Scientist: The target is holo-[acyl-carrier-protein] synthase from Bacillota: MYKIGVDMTTVSRIEKSSEKPNFLAHVFTQRELDAFYHRDKPKFASLAANFAAKEAFSKALGTGIRAFGFNDVEILRDELGAPYFNFYGKAAEIVSLGGYSAQVSLSHEGDTAIAMVLLEKTKNIINL

The starting nanobody, numbered sequentially along its chain, is: EVQLVESGGGLVQAGGSLRLSCVASGISIADTLTAWYRQPPGNERDWVATIDGDTTEYADSVKGRFTVSRDNAKNTLYLQMNSLEPEDTATYYCWDKEEMIWGQGTLVTVSS

Folding the sequences together gives this model.
């Protein structure tokens, strides 16, 4: 069984909101922030894509339990630059108990970032 | 220019009730997803409730005790909190998805 969520985020909106105290820290984990600063400025396109991924994950769950904060869902990049999820707290419980594997694809163009999340619920393997 | 302002917090005894308000200015909240979050002392900001059109959703820890509502004429989001427990002690924030903004927060303290 597959579930899909899609969300878009305006890059300039993330940048404007970041001018307010503590906005970035309440929306992104410290590892996300550490990964997406270059010298003295956040990589807002990357952060906007990560935000879209958090929203897309929530959409993919559908009418499921929403018992987690923004920082229970973390998106990083592997050595090849591919996005991947880490889950914490209640989000980790939902993913584990639901038997989900989550994949994410990100893109941005101009002022728009988009994320697509695919949740696959593994079939029950016949007991050995 | 665009802002959300929460109010209605205070000190209340366990079992009591409070109603929080979030007044929006510079935007209309009528057709956007708006939500309440709370940040307990020394902890991260947790989701509490969402209203999106006619749909409402609640965290399990508050379901049955809290009610989110909206008055579009006043451009105001409400959180009715009943049967308060000490664990509900937190700074409560409203969030607007369209503008991606938080309010400044209102403190709720529930004494045992």
């Amino acid at each position: 069984m597959y579930k899909i969520g899609v969300d878009m985020t305006t890059v300039s909106r993330i940048e404007k909101s970041s001018e307010k105290p503590n906005f970035l820290a309440h929306v992104f984990t410290q590892r996300e922030l550490d990964a997406f600063y270059h010298r003295d400025k956040p990589k807002f396109a990357s952060l906007a894509a990560n935000f879209a991924a958090k929203e897309a994950f929530s959409k993919a769950l559908g009418t499921g339990i929403r018992a987690f904060g923004f920082n229970d869902v973390e998106i990083l990049r592997d050595e090849l630059g591919a996005p991947y999820f880490n889950f914490y707290g209640k989000a980790a419980e939902i993913v584990s108990l639901g038997g989900y594997s989550a994949q994410v694809s990100l893109s941005h163009e101009g002022d728009t970032a988009i994320a697509m999340v695919l949740l696959e619920k593994t079939k029950n393997i016949i007991n050995l | 220019e665009v802002q959300l302002v929460e109010s209605g917090g205070g000190l209340v005894q366990a079992g009591g009730s409070l109603r929080l308000s979030c007044v929006a200015s510079g935007i209309s909240i009528a057709d956007t997803l708006t939500a309440w979050y709370r940040q307990p002392p020394g902890n991260e900001r947790d989701w509490v409730a969402t209203i999106d059109g006619d749909t409402t959703e609640y965290a399990d820890s508050v379901k049955g005790r809290f009610t989110v509502s909206r008055d579009n004429a006043k451009n105001t989001l409400y959180l009715q909190m009943n049967s308060l427990e000490p664990e509900d002690t937190a700074t409560y924030y409203c969030w607007d998805k369209e503008e991606m903004i938080w309010g400044q927060g209102t403190l709720v303290t529930v004494s045992s």

Colleague: All structures and outcomes here are predictions from computer-modelled interfaces, not measurements.

Scientist: What does E98->Q do in the nanobody's CDR3?

Colleague: It is predicted to leave binding about the same. Either residue makes a backbone hydrogen bond with the target's R13, so the negative charge appears dispensable. The starting design remains the incumbent.

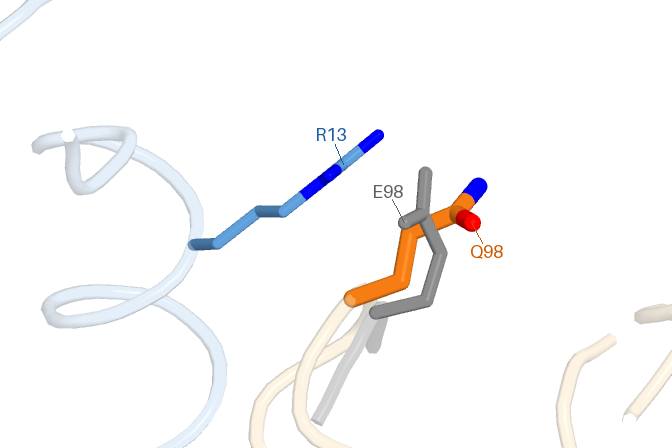
E98->Q beside the target's R13, with the old side chain gray, the new one orange and target residues blue. In every panel, a dashed line is a polar contact in that particular model; only those that persist from model to model count as bonds in the text.

Scientist: And L33->E, in CDR1?

Colleague: That is predicted to improve binding, and the candidate becomes the incumbent. Leucine has no steady contact with the target, while glutamate sits near the target's E55. Like charges normally repel, so these contacts don't explain the gain.

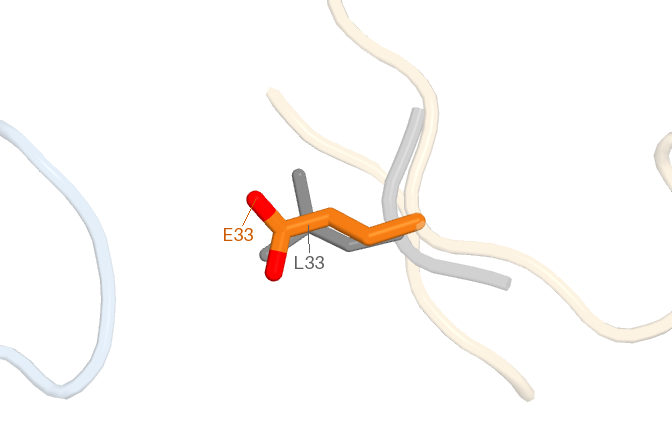
L33->E, with no target residue close enough to be drawn.

Scientist: What about D52->E + E57->V, both in CDR2?

Colleague: The pair is predicted to be helpful and is carried forward. D52 has no steady partner, whereas the longer E52 reaches the target's I65. V57 keeps glutamate's contact with I65 and adds the neighbouring A67, a hydrophobic patch that plausibly suits valine. Elsewhere, the nanobody's E33 gains a salt bridge with the target's R66, and framework residues Y37 and W47 settle against the target's G69. Neither mutation can be credited alone.

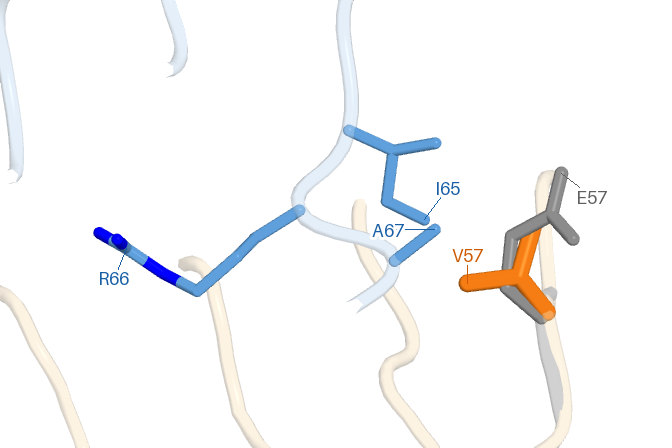
E57->V near the target's I65, R66 and A67, with the old binder laid onto the new pose.

Scientist: How does M100->L fare in CDR3?

Colleague: It is predicted to be harmless but no better, so methionine stays. M100 lies against the target's R13, I14, F23 and F51 and makes a backbone hydrogen bond with S17. Leucine retains R13, F23 and F51, which may be enough, even though the nanobody's Y37 also loses the target's F70, and W95 loses V27.

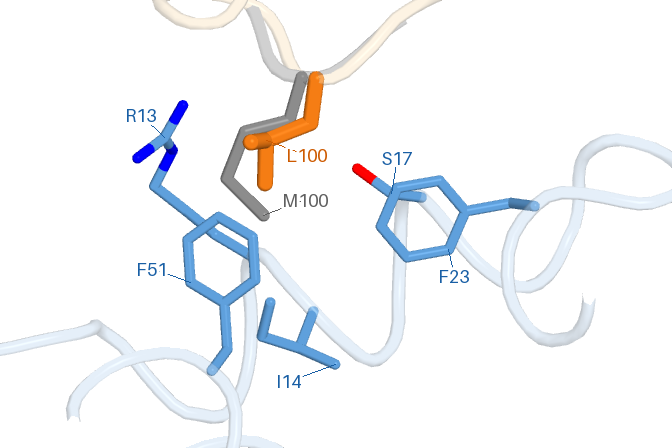
M100->L among the target's R13, I14, S17, F23 and F51.

Scientist: Suppose we shorten a side chain with V57->A?

Colleague: Predicted binding is essentially unchanged. Alanine still touches the target's I65 and A67, suggesting that a small nonpolar group suffices here. The incumbent keeps valine.

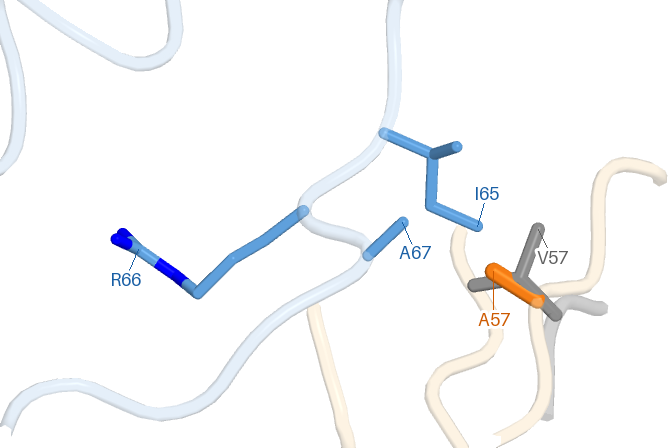
V57->A beside the target's I65, R66 and A67.

Scientist: What comes of T34->N in CDR1?

Colleague: This mutation is predicted to improve binding and joins the incumbent. Neither residue makes steady contact with the target, and the nanobody's W95 actually loses its contact with the target's V27. An effect on loop shape is conceivable, but the contacts offer no explanation.

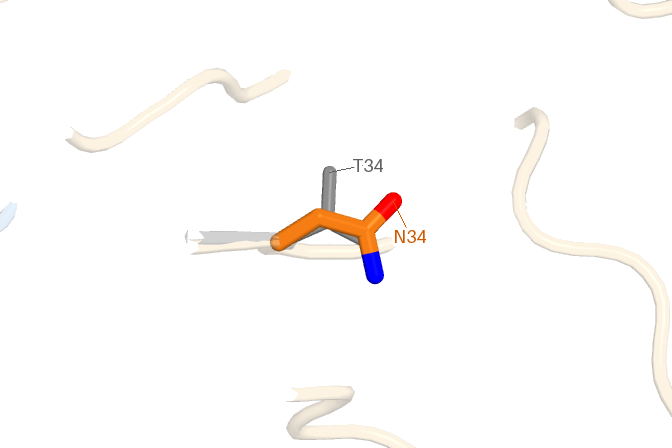
T34->N, with no target residue near enough to show.

Scientist: And lengthening a side chain with V57->L?

Colleague: That is predicted to impair binding severely, so valine stays. Leucine holds the target's I65 but loses A67. The nanobody's E33 loses its salt bridge with R66, and Y37 and W47 come away from G69. New CDR3 contacts with the target's E55 and T9 don't compensate. Since alanine and valine both fit, leucine's bulk probably shifts the nanobody against this target loop.

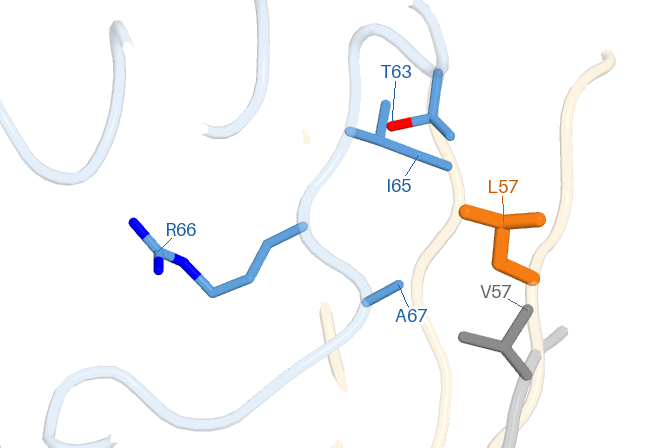
V57->L near the target's T63, I65, R66 and A67.

Scientist: What if E33->Q removes the charge in CDR1?

Colleague: The change is predicted to be harmful and is dropped. Glutamine only grazes the target's G64, I65 and R66, with no salt bridge, and the nanobody's Y37 and W47 again lose G69. The two side chains are similar in size, so charge is probably what matters.

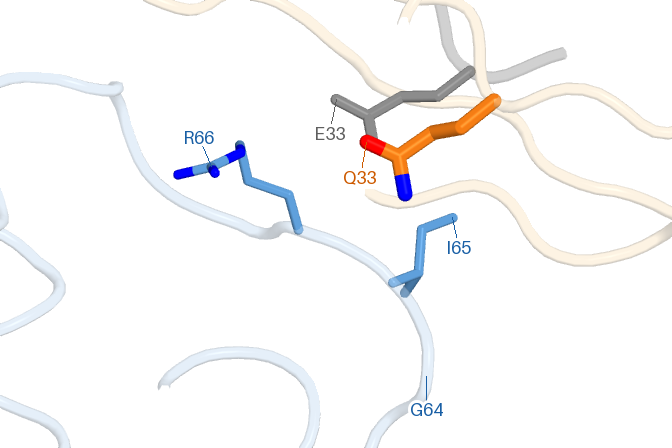
E33->Q beside the target's G64, I65 and R66.

Scientist: And restoring the starting residue with E33->L?

Colleague: Reverting is predicted to be very harmful, and E33 remains. Leucine finds no steady partner in place of the target's R66. The nanobody's Y37 and W47 lose G69, and V57 loses A67, suggesting that the salt bridge helps seat the whole target loop. A new bridge between the nanobody's E98 and the target's R13 doesn't rescue the candidate.

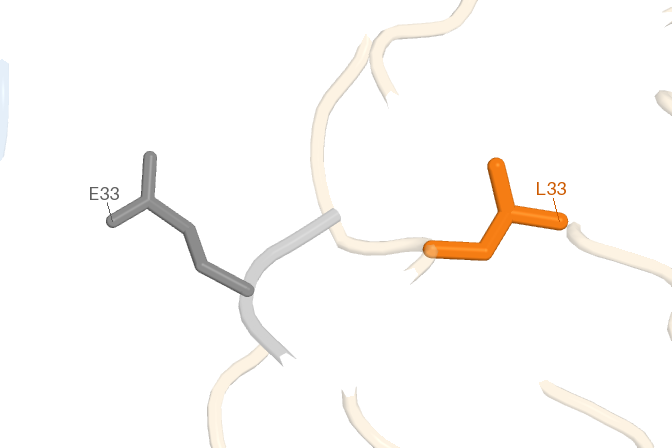
E33->L, with the old binder laid onto the new pose and no target residue close enough to be drawn.

Scientist: How about T50->W + T55->V in CDR2?

Colleague: Together they are predicted to impair binding greatly, and both are discarded. In the incumbent, both threonines rest against the target's I65, and T50 hydrogen-bonds to the backbone of R66. The candidate has no reliable modelled placement, so its contacts can't be read. Tryptophan may crowd the loop, but the two effects can't be separated.

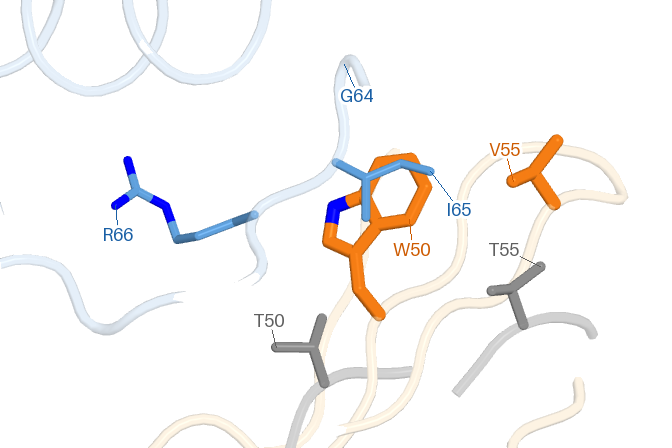
T50->W + T55->V near the target's G64, I65 and R66.

Scientist: What happens with V57->H + M100->Y?

Colleague: This pair is also predicted to be very harmful, leaving the incumbent in place. Again, how the nanobody sits is uncertain. Larger, rigid rings might fit poorly where V57 meets the target's I65 and A67, or where M100 nestles beside I14, F23 and F51. Either or both could be responsible.

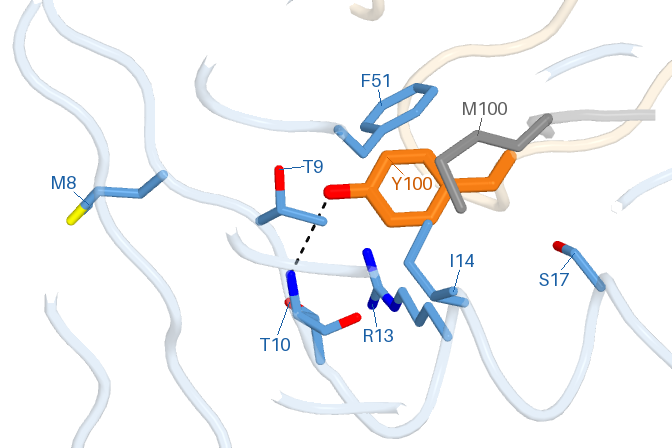
M100->Y amid the target's M8, T9, T10, R13, I14, S17 and F51.

Scientist: And M100->P by itself?

Colleague: Proline is predicted to impair binding sharply and isn't kept. It still touches the target's F23 and F51 but gives up R13, I14 and the hydrogen bond with S17. The nanobody's W95 also loses F23, Y37 loses F70 and E52 loses I65, although E99 gains a backbone hydrogen bond with R13. Leucine lacks the I14 and S17 contacts at no apparent cost, so proline's short reach and constrained backbone are likelier causes.

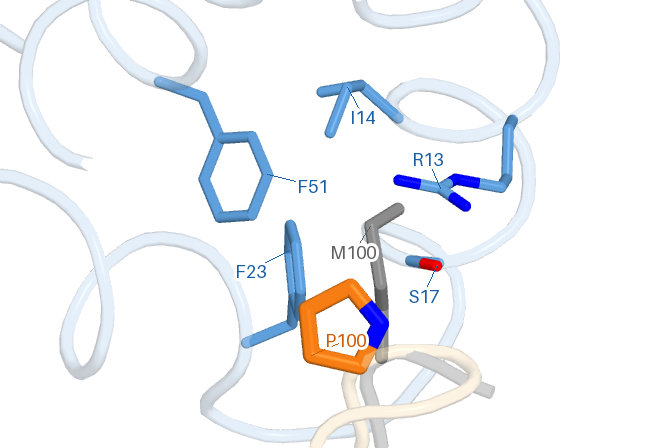
M100->P among the target's R13, I14, S17, F23 and F51.

Scientist: What does T50->V + T55->L do?

Colleague: The combination is predicted to be strongly harmful, so the threonines stay. V50 keeps the target's I65 but has no hydroxyl to bond with the backbone of R66, while L55 merely brushes T63, G64 and I65. The nanobody's Y37, E52 and W102 also lose G69, I65 and V27, respectively. This candidate alone can't apportion the damage.

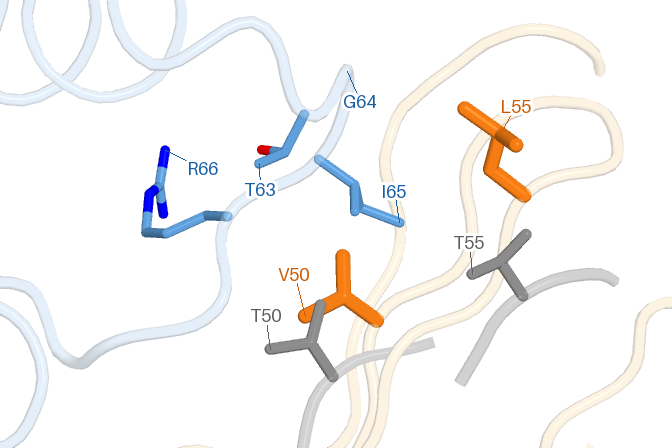
T50->V + T55->L beside the target's T63, G64, I65 and R66.

Scientist: What about reversing a CDR3 charge with K97->D?

Colleague: That is predicted to impair binding heavily, and lysine is retained. K97 forms a salt bridge with the target's E55 while sitting near its positively charged R66. Aspartate swaps those relationships, pairing with R66 and facing a like charge at E55. The E55 pairing seems the more valuable, perhaps because the nanobody's E33 already serves R66.

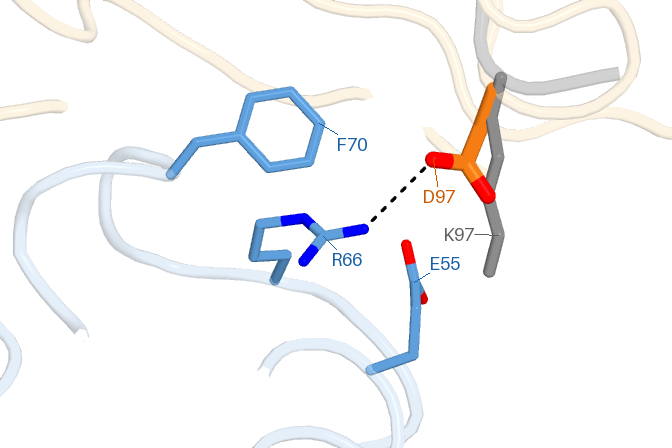
K97->D near the target's E55, R66 and F70.

Scientist: And T50->V on its own?

Colleague: Even alone it is predicted to be very harmful, so it is rejected. Valine has nearly threonine's shape and still touches the target's I65, but the hydrogen bond to the backbone of R66 disappears. The nanobody's E33 salt bridge and Y37's contact with G69 go too. That points to the hydroxyl as an anchor. Its loss could account for the earlier T50->V + T55->L result, leaving the effect of T55->L unknown.

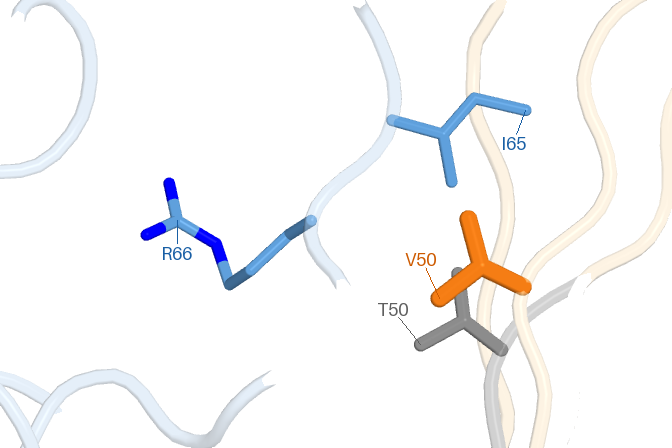
T50->V beside the target's I65 and R66.

Scientist: How does W95->Y in CDR3 compare?

Colleague: It is predicted to impair binding, so the incumbent keeps tryptophan. W95 spans the target's F23 and F70, whereas tyrosine reaches only F70. The nanobody's M100 also loses its hydrogen bond with S17. The broader indole ring is probably needed to cover both phenylalanines.

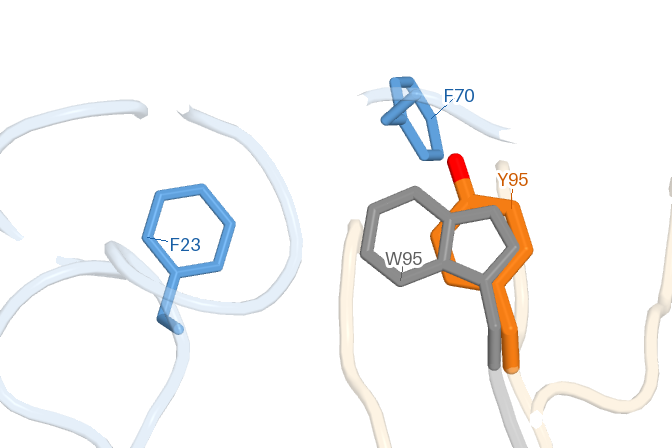
W95->Y with the target's F23 and F70.

Scientist: What about a positive charge through E98->R?

Colleague: Arginine is predicted to be helpful, making this candidate the incumbent. It has the same backbone hydrogen bond with the target's R13 as glutamate and glutamine, so the contacts don't account for the improvement. Since glutamine changes little, simply removing the negative charge is unlikely to be the reason.

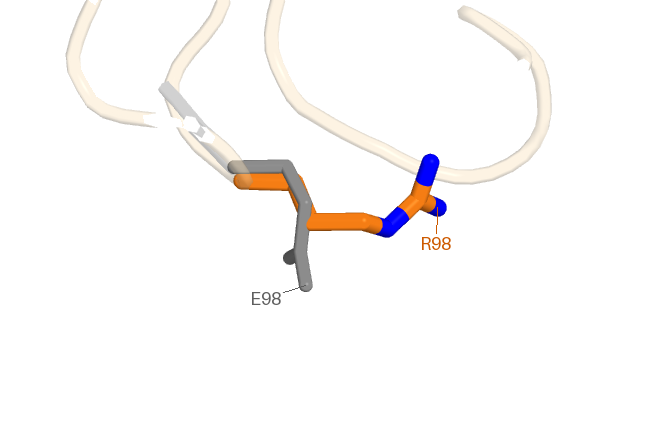
E98->R, with no target residue close enough to be drawn.

Scientist: And E33->G?

Colleague: Glycine is predicted to impair binding drastically, and glutamate stays. E33 both lies against the target's R66 and forms the salt bridge with it, while glycine makes no steady contact. The nanobody's Y37 also loses a hydrogen bond to the backbone of the target's F70. As with glutamine and leucine, the effect spreads beyond the mutated position.

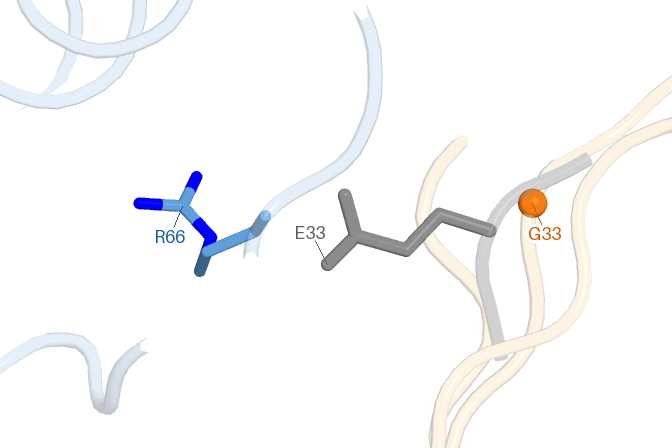
E33->G beside the target's R66.

Scientist: Which design comes out best overall?

Colleague: The one carrying L33->E + T34->N + D52->E + E57->V + E98->R. It is predicted to bind far better than the start, and its interface is modelled with confidence. Its sequence is: EVQLVESGGGLVQAGGSLRLSCVASGISIADTENAWYRQPPGNERDWVATIEGDTTVYADSVKGRFTVSRDNAKNTLYLQMNSLEPEDTATYYCWDKREMIWGQGTLVTVSS

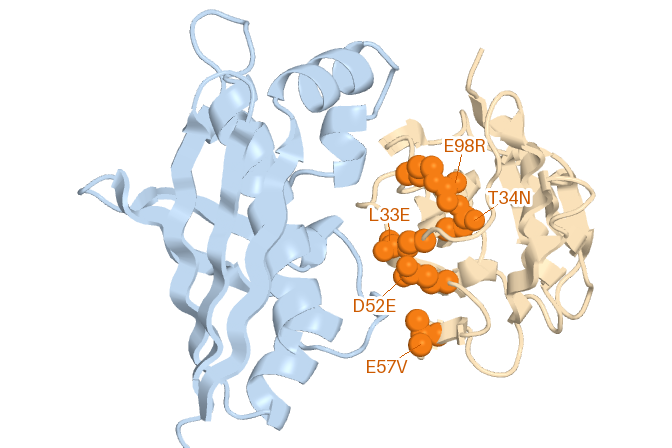
The final complex, with the target pale blue, the binder pale orange and side chains that differ from the start as orange spheres.

Scientist: So what does this target want from a binder?

Colleague: The predictions favor a close fit to the target's loop from I65 to G69. On the nanobody, that means glutamate at 33 to pair with R66, threonine at 50 to hydrogen-bond with its backbone, and a small residue, valine or alanine, at 57 against I65 and A67. Lysine at 97 is favored opposite the target's E55.

The target's aromatic patch is best met by tryptophan at 95, across F23 and F70, and methionine or leucine at 100, against F23 and F51. Framework residues Y37, R45, W47 and W102 extend the modelled interface, though none is mutated here. N34 and R98 are favored for reasons the contacts don't reveal, and E52 only as part of a pair.

The predictions argue against removing the charge at 33 or the hydroxyl at 50, reversing the charge at 97, or placing leucine at 57, tyrosine at 95 or proline at 100. Bulky rings at 50, 57 and 100 look risky, but that evidence comes only from paired mutations.